# Changes to a minibinder against an archaeal HIT family protein

The target is a HIT family protein from Archaea: MALTPDKINAIKAQLADLSPEQQQEKLQEIMASLPPEDQEELTGGKQQCPFCLMVEGKIPVKKVYEDADSIAILDINPANKGHLLLFPKKHYAMMAQMGDAEAGKLYAAANKLSKAVFEALNAAGSNIIVGNGAIAGQRAPHALINIIPRFEGDKVVVGWNAVKIEESEMEDIANKISAKIPKEKPKEEPKPVIKRYDVKTQPFRLP

The starting binder has 79 residues: GLSPGALRALRRRALRRLRRILDLAEEFFEANGGNYIYPGIDDYVRYHAREAMEAFKDGSSPEFEYLIARYERFMRRVQ

Here is the predicted structure of the unmutated complex.
């Protein structure tokens, strides 16, 4: 259900007497508390979205890829040379709003682009990163995949400080997450046996 | 390095792009009540201003000076 005009006006009233800096801080606070569709309504809608405007050809970009459903451009504020932004042409506020089939096609394009960037720039590796929500680094409410080539000695920081979670809480968390996953019909194939990874030869850390 | 003709073409393109993004950004800012701008538009305003400033690093023109002053006034309003 979208924000009512009364709720929008109340939010605008909270901002009206603030400085631009205070407005930005307050708006981010309010946005973090709203579902994505309400966030979209407050920001002027997709007609003001820079990614939608790029799809429409109204903002000049360095486009490197386009298919029926998506476009990829060079980031103008890149983490490294060759940093790509891949996004759907249709306006979704977050990746989580995309249906599974659409999200799968977008990720397939990301996989192809990651390989292309790796080969074209002779990169040492790549990251594919999605932020869902402002706390995860999403700045505009348009679903976006970052493809970042990595080079020896670069300054890209991806990682976190590990936290300790007690075993009983871990079990509770696992049960809660599992309960929220839509059920699939029973499989007729045996599940693959997952072999142990050798983490000593290829240490890996995700954000 | 560029020929005088190539440099003039580069400068014209940079100014047209800066004017276009400023027109869009100002329109949207006023449509939002003169209070805020959609996230990300400001990044592209800054980018095209920087592209124009690079194109004119060894020169100037009245249009360039006008558009940079306009850019600076706009950015002060949206901060």
């Amino acid at each position: 259900m979208a924000l009512t005009p009364d709720k929008i006006n109340a939010i605008k009233a909270q901002l009206a007497d603030l400085s631009p800096e205070q407005q930005q801080e307050k708006l981010q606070e309010i946005m973090a508390s709203l579902p994505p569709e309400d966030q979209e309504e407050l920001t002027g809608g997709k007609q003001q979205c820079p990614f939608c405007l790029m799809v429409e050809g109204k903002i000049p970009v360095k486009k490197v890829y386009e298919d029926a459903d998506s476009i990829a451009i060079l980031d103008i504020n890149p983490a490294n040379k060759g940093h790509l932004l891949l996004f759907p042409k249709k306006h979704y506020a977050m990746m989580a709003q995309m249906g599974d089939a659409e999200a799968g096609k977008l990720y397939a394009a990301a996989n192809k682009l990651s390989k292309a960037v790796f080969e074209a720039l002779n990169a040492a590796g790549s990251n594919i990163i999605v932020g869902n929500g402002a706390i995860a680094g999403q700045r505009a409410p348009h679903a976006l995949i970052n493809i970042i080539p990595r080079f020896e000695g670069d300054k890209v920081v991806v990682g976190w400080n590990a936290v300790k979670i007690e075993e009983s809480e871990m079990e509770d968390i696992a049960n809660k997450i599992s309960a929220k996953i839509p059920k699939e019909k029973p499989k007729e194939e045996p599940k693959p046996v997952i072999k142990r990874y050798d983490v000593k030869t290829q240490p890996f850390r995700l954000p | 390095g560029l020929s005088p003709g190539a440099l003039r073409a580069l400068r014209r393109r940079a100014l047209r792009r800066l004017r276009r993004i400023l027109d869009l950004a100002e329109e949207f800012f006023e449509a939002n009540g003169g209070n805020y701008i959609y996230p990300g538009i400001d990044d592209y305003v800054r980018y095209h201003a920087r592209e124009a400033m690079e194109a004119f690093k060894d020169g100037s023109s009245p249009e360039f000076e006008y558009l940079i002053a306009r850019y600076e006034r706009f950015m002060r309003r949206v901060q």

All structures and outcomes here are computed predictions, not measurements.

## G40F

Q: Does G40F make this a weaker binder?

A: No, predicted binding is about equivalent, and the starting design is kept. The binder's Gly40, in helix 2, only grazes target Pro50, whereas phenylalanine rests against target Pro50, Phe51, Arg139 and Ala140. The binder also shifts and gains contacts elsewhere, so the contacts alone do not explain the lack of benefit.

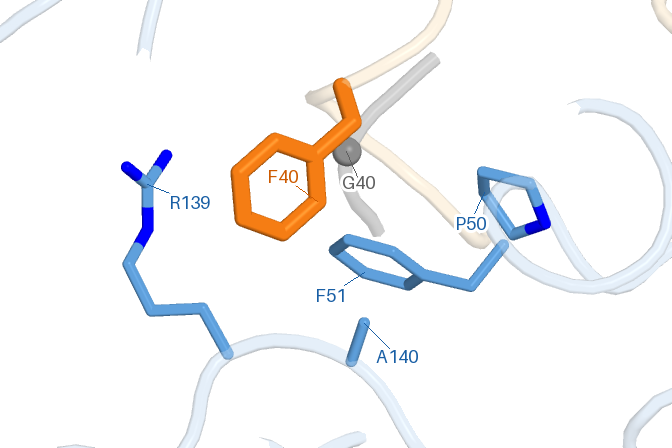
G40F beside target Pro50, Phe51, Arg139 and Ala140, with the old side chain gray, the new one orange and target residues blue. Only one of the repeated predictions is pictured each time, with dashes for its possible hydrogen bonds; the text counts only contacts that most of the models share.

## Y38D

Q: What happens to affinity when Y38D is introduced?

A: Predicted affinity falls sharply, and the change is dropped. The binder's loop residue Tyr38 hydrogen-bonds to target Glu40 and lies against Thr43, Gln48, Cys49, Pro50 and Pro141. With aspartate, the binder cannot be placed reliably. A short, charged side chain probably cannot cover the surface that the ring does.

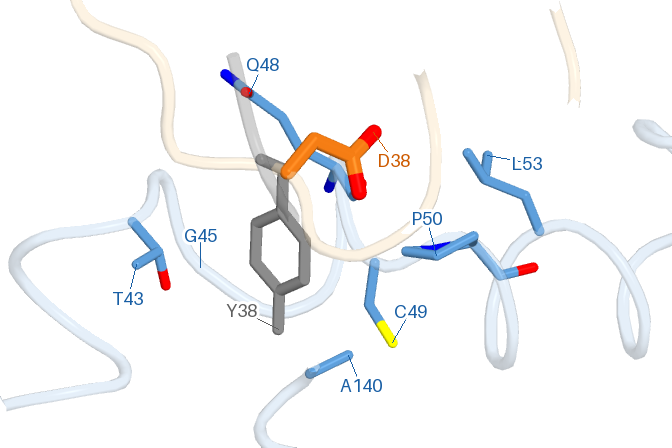
Y38D overlaid on the earlier pose, near target Thr43, Gln48, Cys49 and Pro50.

## I41V

Q: Is the binder improved by I41V?

A: It appears not; predicted binding worsens, so Ile41 stays. This helix 2 residue of the binder sits against target Pro50. Valine is only one carbon smaller, yet the binding position becomes uncertain, suggesting that the contact needs isoleucine's reach.

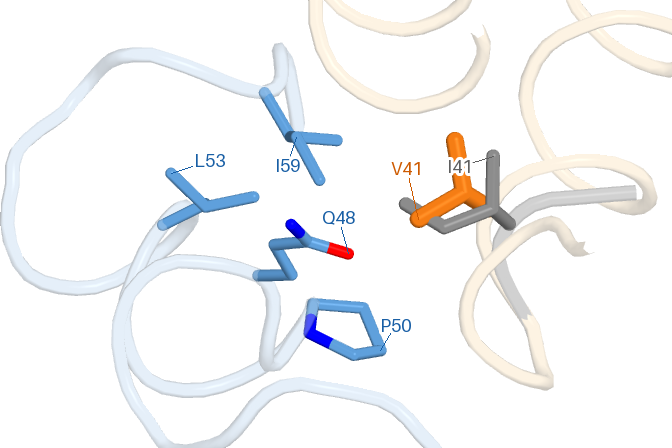
I41V near target Gln48, Pro50, Leu53 and Ile59.

## R17W

Q: Does R17W hold the target more firmly than the best design so far does?

A: No, less firmly in the prediction, and it is set aside. The binder's Arg17, in helix 1, leans on target Pro60, close to the similarly charged Lys62. Tryptophan removes the binder's charge there but yields no dependable arrangement, perhaps because its bulky ring fits poorly.

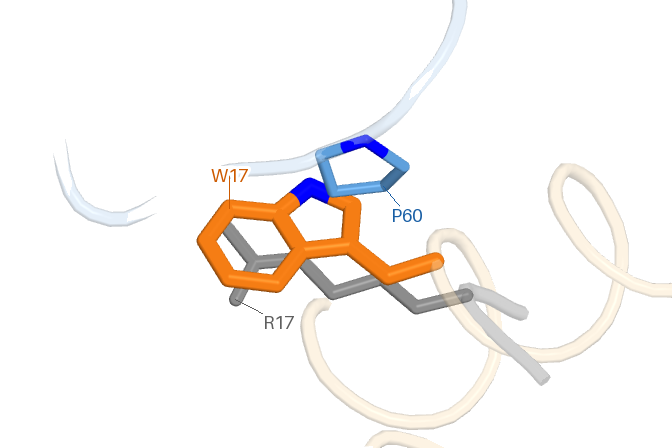
R17W beside target Pro60.

## Y38S/D43E

Q: Does Y38S/D43E reduce binding?

A: Yes, it reduces predicted binding, and neither change is kept. Serine removes the binder's broadly contacting Tyr38 ring, while glutamate lengthens Asp43, the helix 2 residue that forms a salt bridge with target Arg139. The new complex is too uncertain to read, and either change could be responsible.

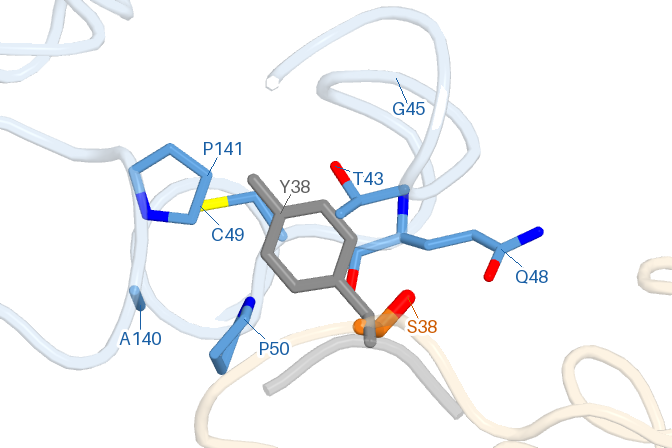
Y38S overlaid on the earlier pose, near target Thr43, Gln48, Pro50 and Pro141.

## I21A/L24D

Q: Is I21A/L24D affinity-enhancing, affinity-reducing or affinity-neutral?

A: It is predicted to be strongly affinity-reducing and is discarded. In binder helix 1, Ile21 rests on target Ile59, and Leu24 brushes target Lys58 and Ile59. No reliable placement emerges after the changes. Shrinking one side chain and charging the other plausibly spoils a hydrophobic face, though their shares cannot be separated.

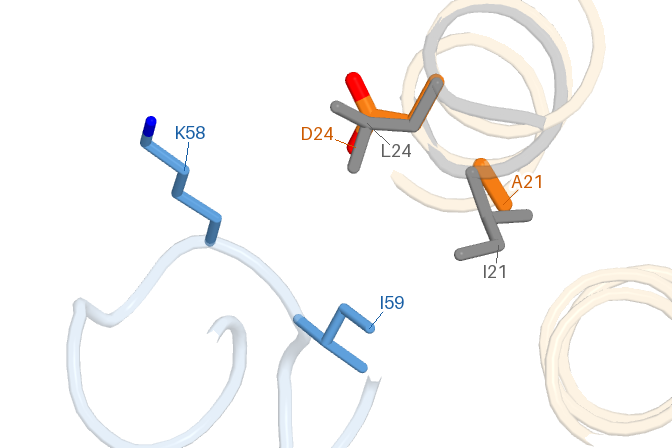
I21A/L24D overlaid on the earlier pose, beside target Lys58 and Ile59.

## D43W/H48I

Q: Does D43W/H48I make this a weaker binder?

A: Yes, a far weaker one by prediction, so both changes are dropped. In binder helix 2, tryptophan cannot reproduce Asp43's salt bridge to target Arg139, and isoleucine replaces a polar His48 that skims target Pro60. Lost polarity or added bulk may be the cause, but the modelled complex is too doubtful to tell.

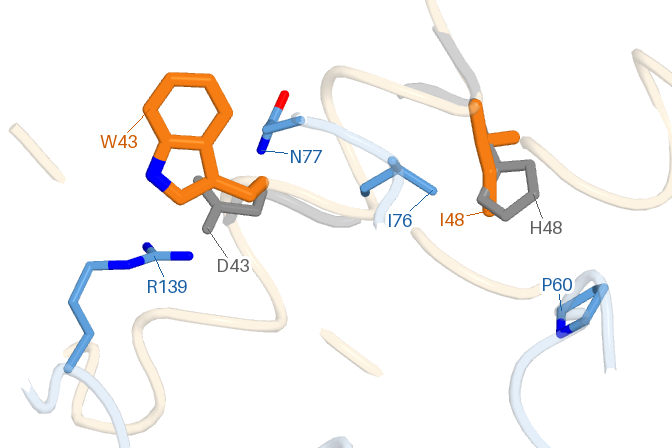
D43W/H48I overlaid on the earlier pose, near target Pro60, Ile76, Asn77 and Arg139.

## R20Q/Y38P

Q: What happens to affinity with R20Q/Y38P?

A: Predicted affinity rises, making this the best design so far. In binder helix 1, Arg20 hydrogen-bonds to the backbone of target Lys58. Glutamine keeps that bond, adds one to the target's Gly57 backbone and meets its Pro60.

In the binder's loop, Pro38 retains only target Gln48 among tyrosine's partners. Elsewhere, binder Leu24 settles against target Lys58 and Ile59, and binder Tyr44 reaches target Val61. Closer seating of the helices may outweigh the lost loop contacts, but neither change can be credited alone.

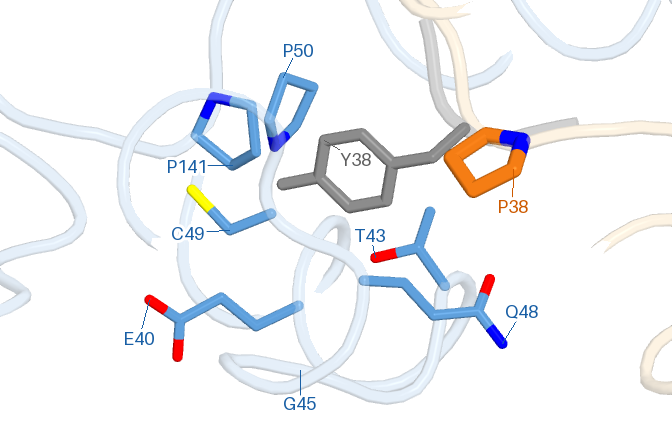
Y38P near target Glu40, Thr43, Gln48, Pro50 and Pro141.

## D43E/Y44A

Q: Is the binder improved by D43E/Y44A?

A: It appears not; predicted binding worsens greatly, and the pair is dropped. The binder's Tyr44, in helix 2, spans target Met54, Ile59, Val61 and Ile76, while its Asp43 here only grazes target Ile76 and Asn77. The new design has no trustworthy placement. Uncovering that hydrophobic patch is the likelier cause, although Y44A is not tested alone.

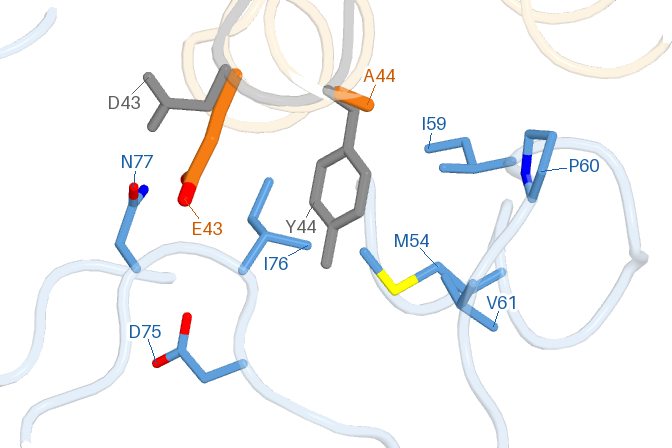
D43E/Y44A overlaid on the earlier pose, near target Met54, Ile59, Val61 and Ile76.

## R77L

Q: Does R77L hold the target more firmly than the best design so far does?

A: No, about as firmly in the model, so Arg77 stays. This residue in binder helix 3 hardly reaches target Pro20, and leucine makes no lasting contact. The position seems peripheral.

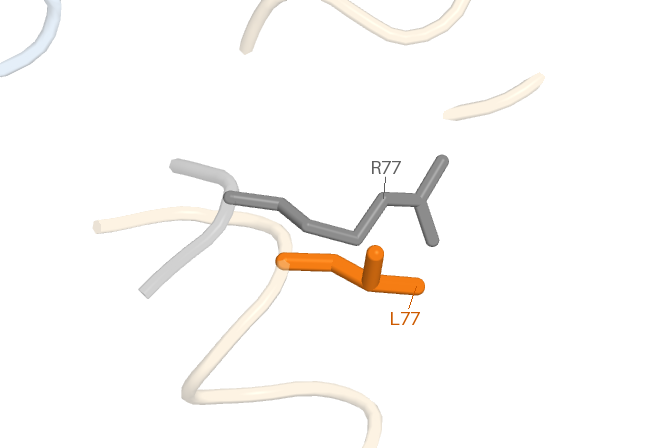
R77L, with no target residue close enough to be drawn.

## V78Y

Q: Does V78Y reduce binding?

A: No, predicted binding holds, but the change is not adopted. The binder's Val78, in helix 3, brushes target Pro20 and Glu21. Tyrosine sits more fully on that proline, and binder Asp43 gains a hydrogen bond to target Asn77. These additions apparently count for little.

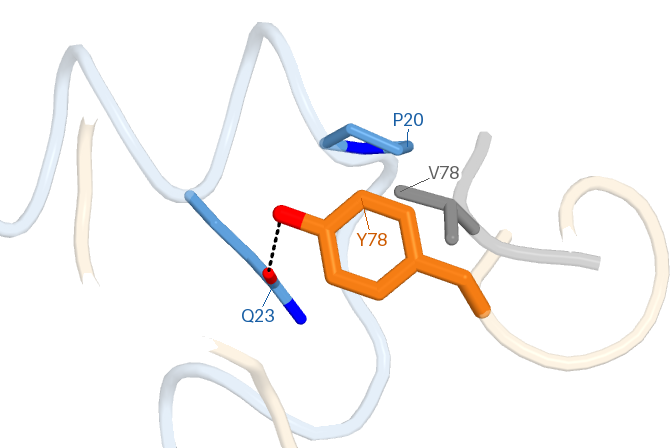
V78Y beside target Pro20 and Gln23.

## F28V

Q: Is F28V affinity-enhancing, affinity-reducing or affinity-neutral?

A: It is affinity-enhancing in the prediction and is carried forward. The binder's Phe28, in helix 1, contacts target Gln48 and Leu53. Valine keeps the Gln48 contact, while binder Leu24 now meets target Leu53. The smaller side chain may let the helix fit more snugly.

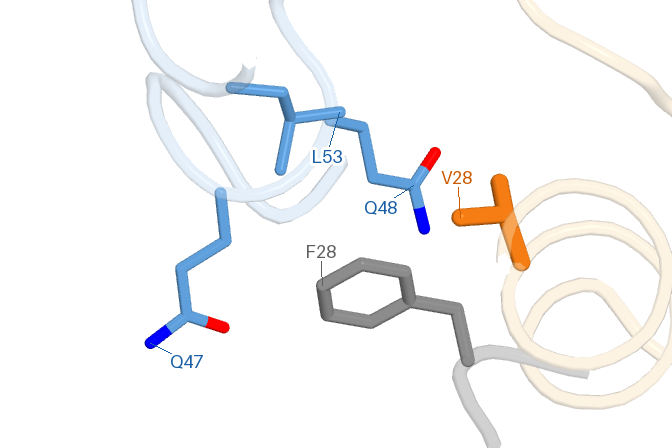
F28V near target Gln47, Gln48 and Leu53.

## R17D

Q: Does R17D make this a weaker binder?

A: No, it is predicted to be stronger and becomes the best design so far. Like arginine, binder Asp17 rests on target Pro60, but it no longer puts a positive charge near target Lys62. Since tryptophan also removed that charge and fared worse in an earlier design, small size or negative charge probably matters too. No salt bridge to Lys62 is seen.

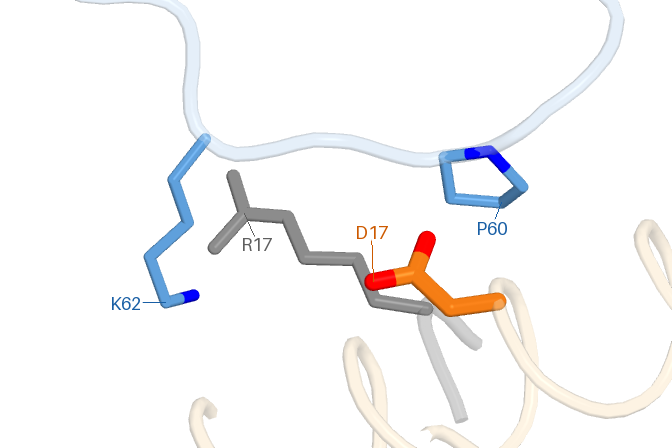
R17D beside target Pro60 and Lys62.

## P38Y/H48K

Q: What happens to affinity when P38Y/H48K is introduced?

A: Computed affinity falls steeply, and neither change is kept. Binder Tyr38 adds target Thr43, Cys49, Pro50 and Pro141 to proline's Gln48 contact. Meanwhile, binder Lys48 still touches target Pro60 but loses the hydrogen bond that His48 now makes to its backbone. That loss or the added positive charge may be costly, though tyrosine could also suit this design poorly.

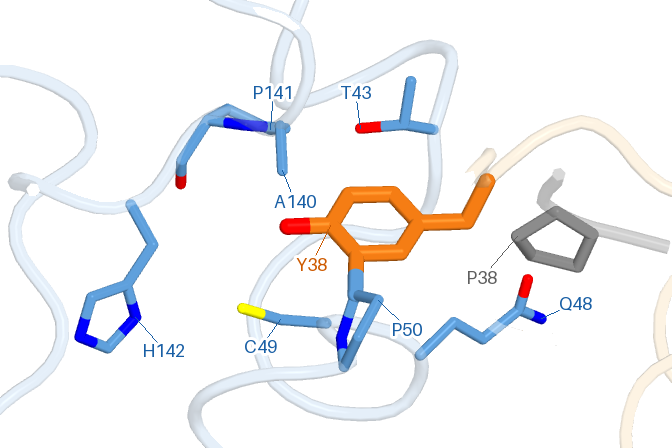
P38Y near target Thr43, Gln48, Cys49, Pro50 and Pro141.

## L10Y/G40I/D42L/P62A

Q: Is the binder improved by L10Y/G40I/D42L/P62A?

A: It appears so; predicted binding improves, and all four changes are carried forward. In binder helix 2, Ile40 covers target Pro50, Phe51 and Arg139, where glycine only skimmed Pro50. Binder Leu42 meets target Pro20, whereas Asp42 had no stable partner, and binder Asn35 gains target Ala16. Binder positions 10 (helix 1) and 62 (helix 3) make no lasting contact before or after.

The new hydrophobic contacts are a plausible explanation, but no change is isolated. Phenylalanine at position 40 reached the same patch without benefit, so filling it is not necessarily enough.

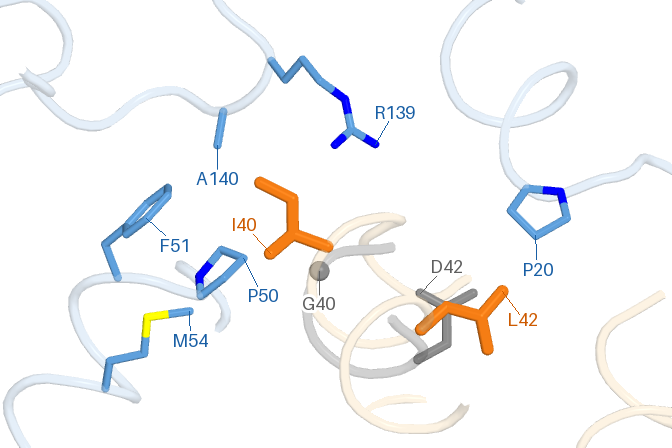
G40I/D42L near target Pro20, Pro50, Phe51 and Arg139.

## D43S

Q: Does D43S hold the target more firmly than the best design so far does?

A: No, about as firmly by prediction, so Asp43 stays. Serine gives up the binder's salt bridge to target Arg139 and only brushes target Ile76 and Asn77. The bridge seems to add little, as is common for charge pairs that compete with water.

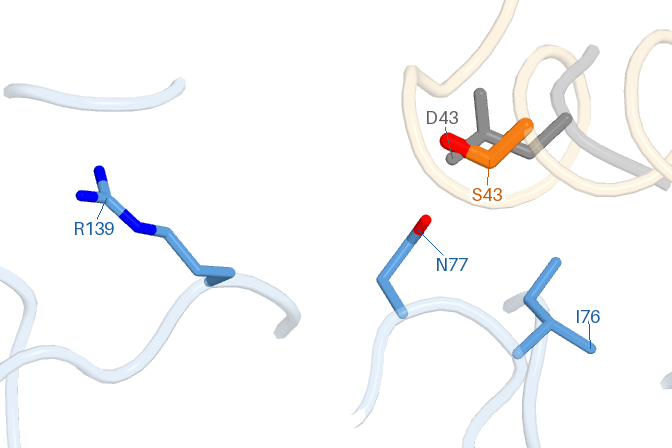
D43S near target Ile76, Asn77 and Arg139.

## The final design and what the target wants

The best design overall carries L10Y/R17D/R20Q/F28V/Y38P/G40I/D42L/P62A. It is predicted to bind far better than the start, with a confidently modelled interface.

Its sequence is: GLSPGALRAYRRRALRDLRQILDLAEEVFEANGGNYIPPIILDYVRYHAREAMEAFKDGSSAEFEYLIARYERFMRRVQ

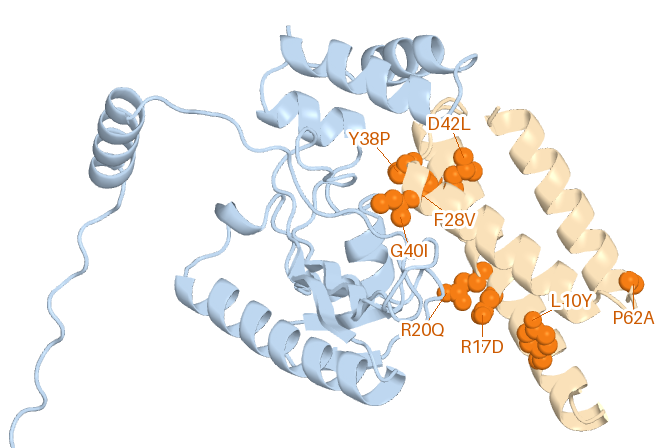
The final complex, with the target pale blue, the binder pale orange and side chains that differ from the start as orange spheres.

The predictions favor a hydrophobic center: binder Ile21 and Leu24 around target Ile59, binder Ile41 on target Pro50, and binder Tyr44 across target Met54, Ile59, Val61 and Ile76. Beside it, binder Gln20 and His48 supply hydrogen bonds to the target backbone at Gly57, Lys58 and Pro60. Single changes support a small acidic residue at binder position 17 and a compact hydrophobic one at 28. The binder's Gln20, Pro38, Ile40 and Leu42 are supported only in combination, while its positions 77 and 78 and the Asp43 salt bridge appear to matter little.

In the binder, the predictions disfavor arginine or tryptophan at 17, aspartate at 38 and shortening Ile41. From paired changes, they also caution against trimming Ile21 or Tyr44, charging Leu24 and replacing His48.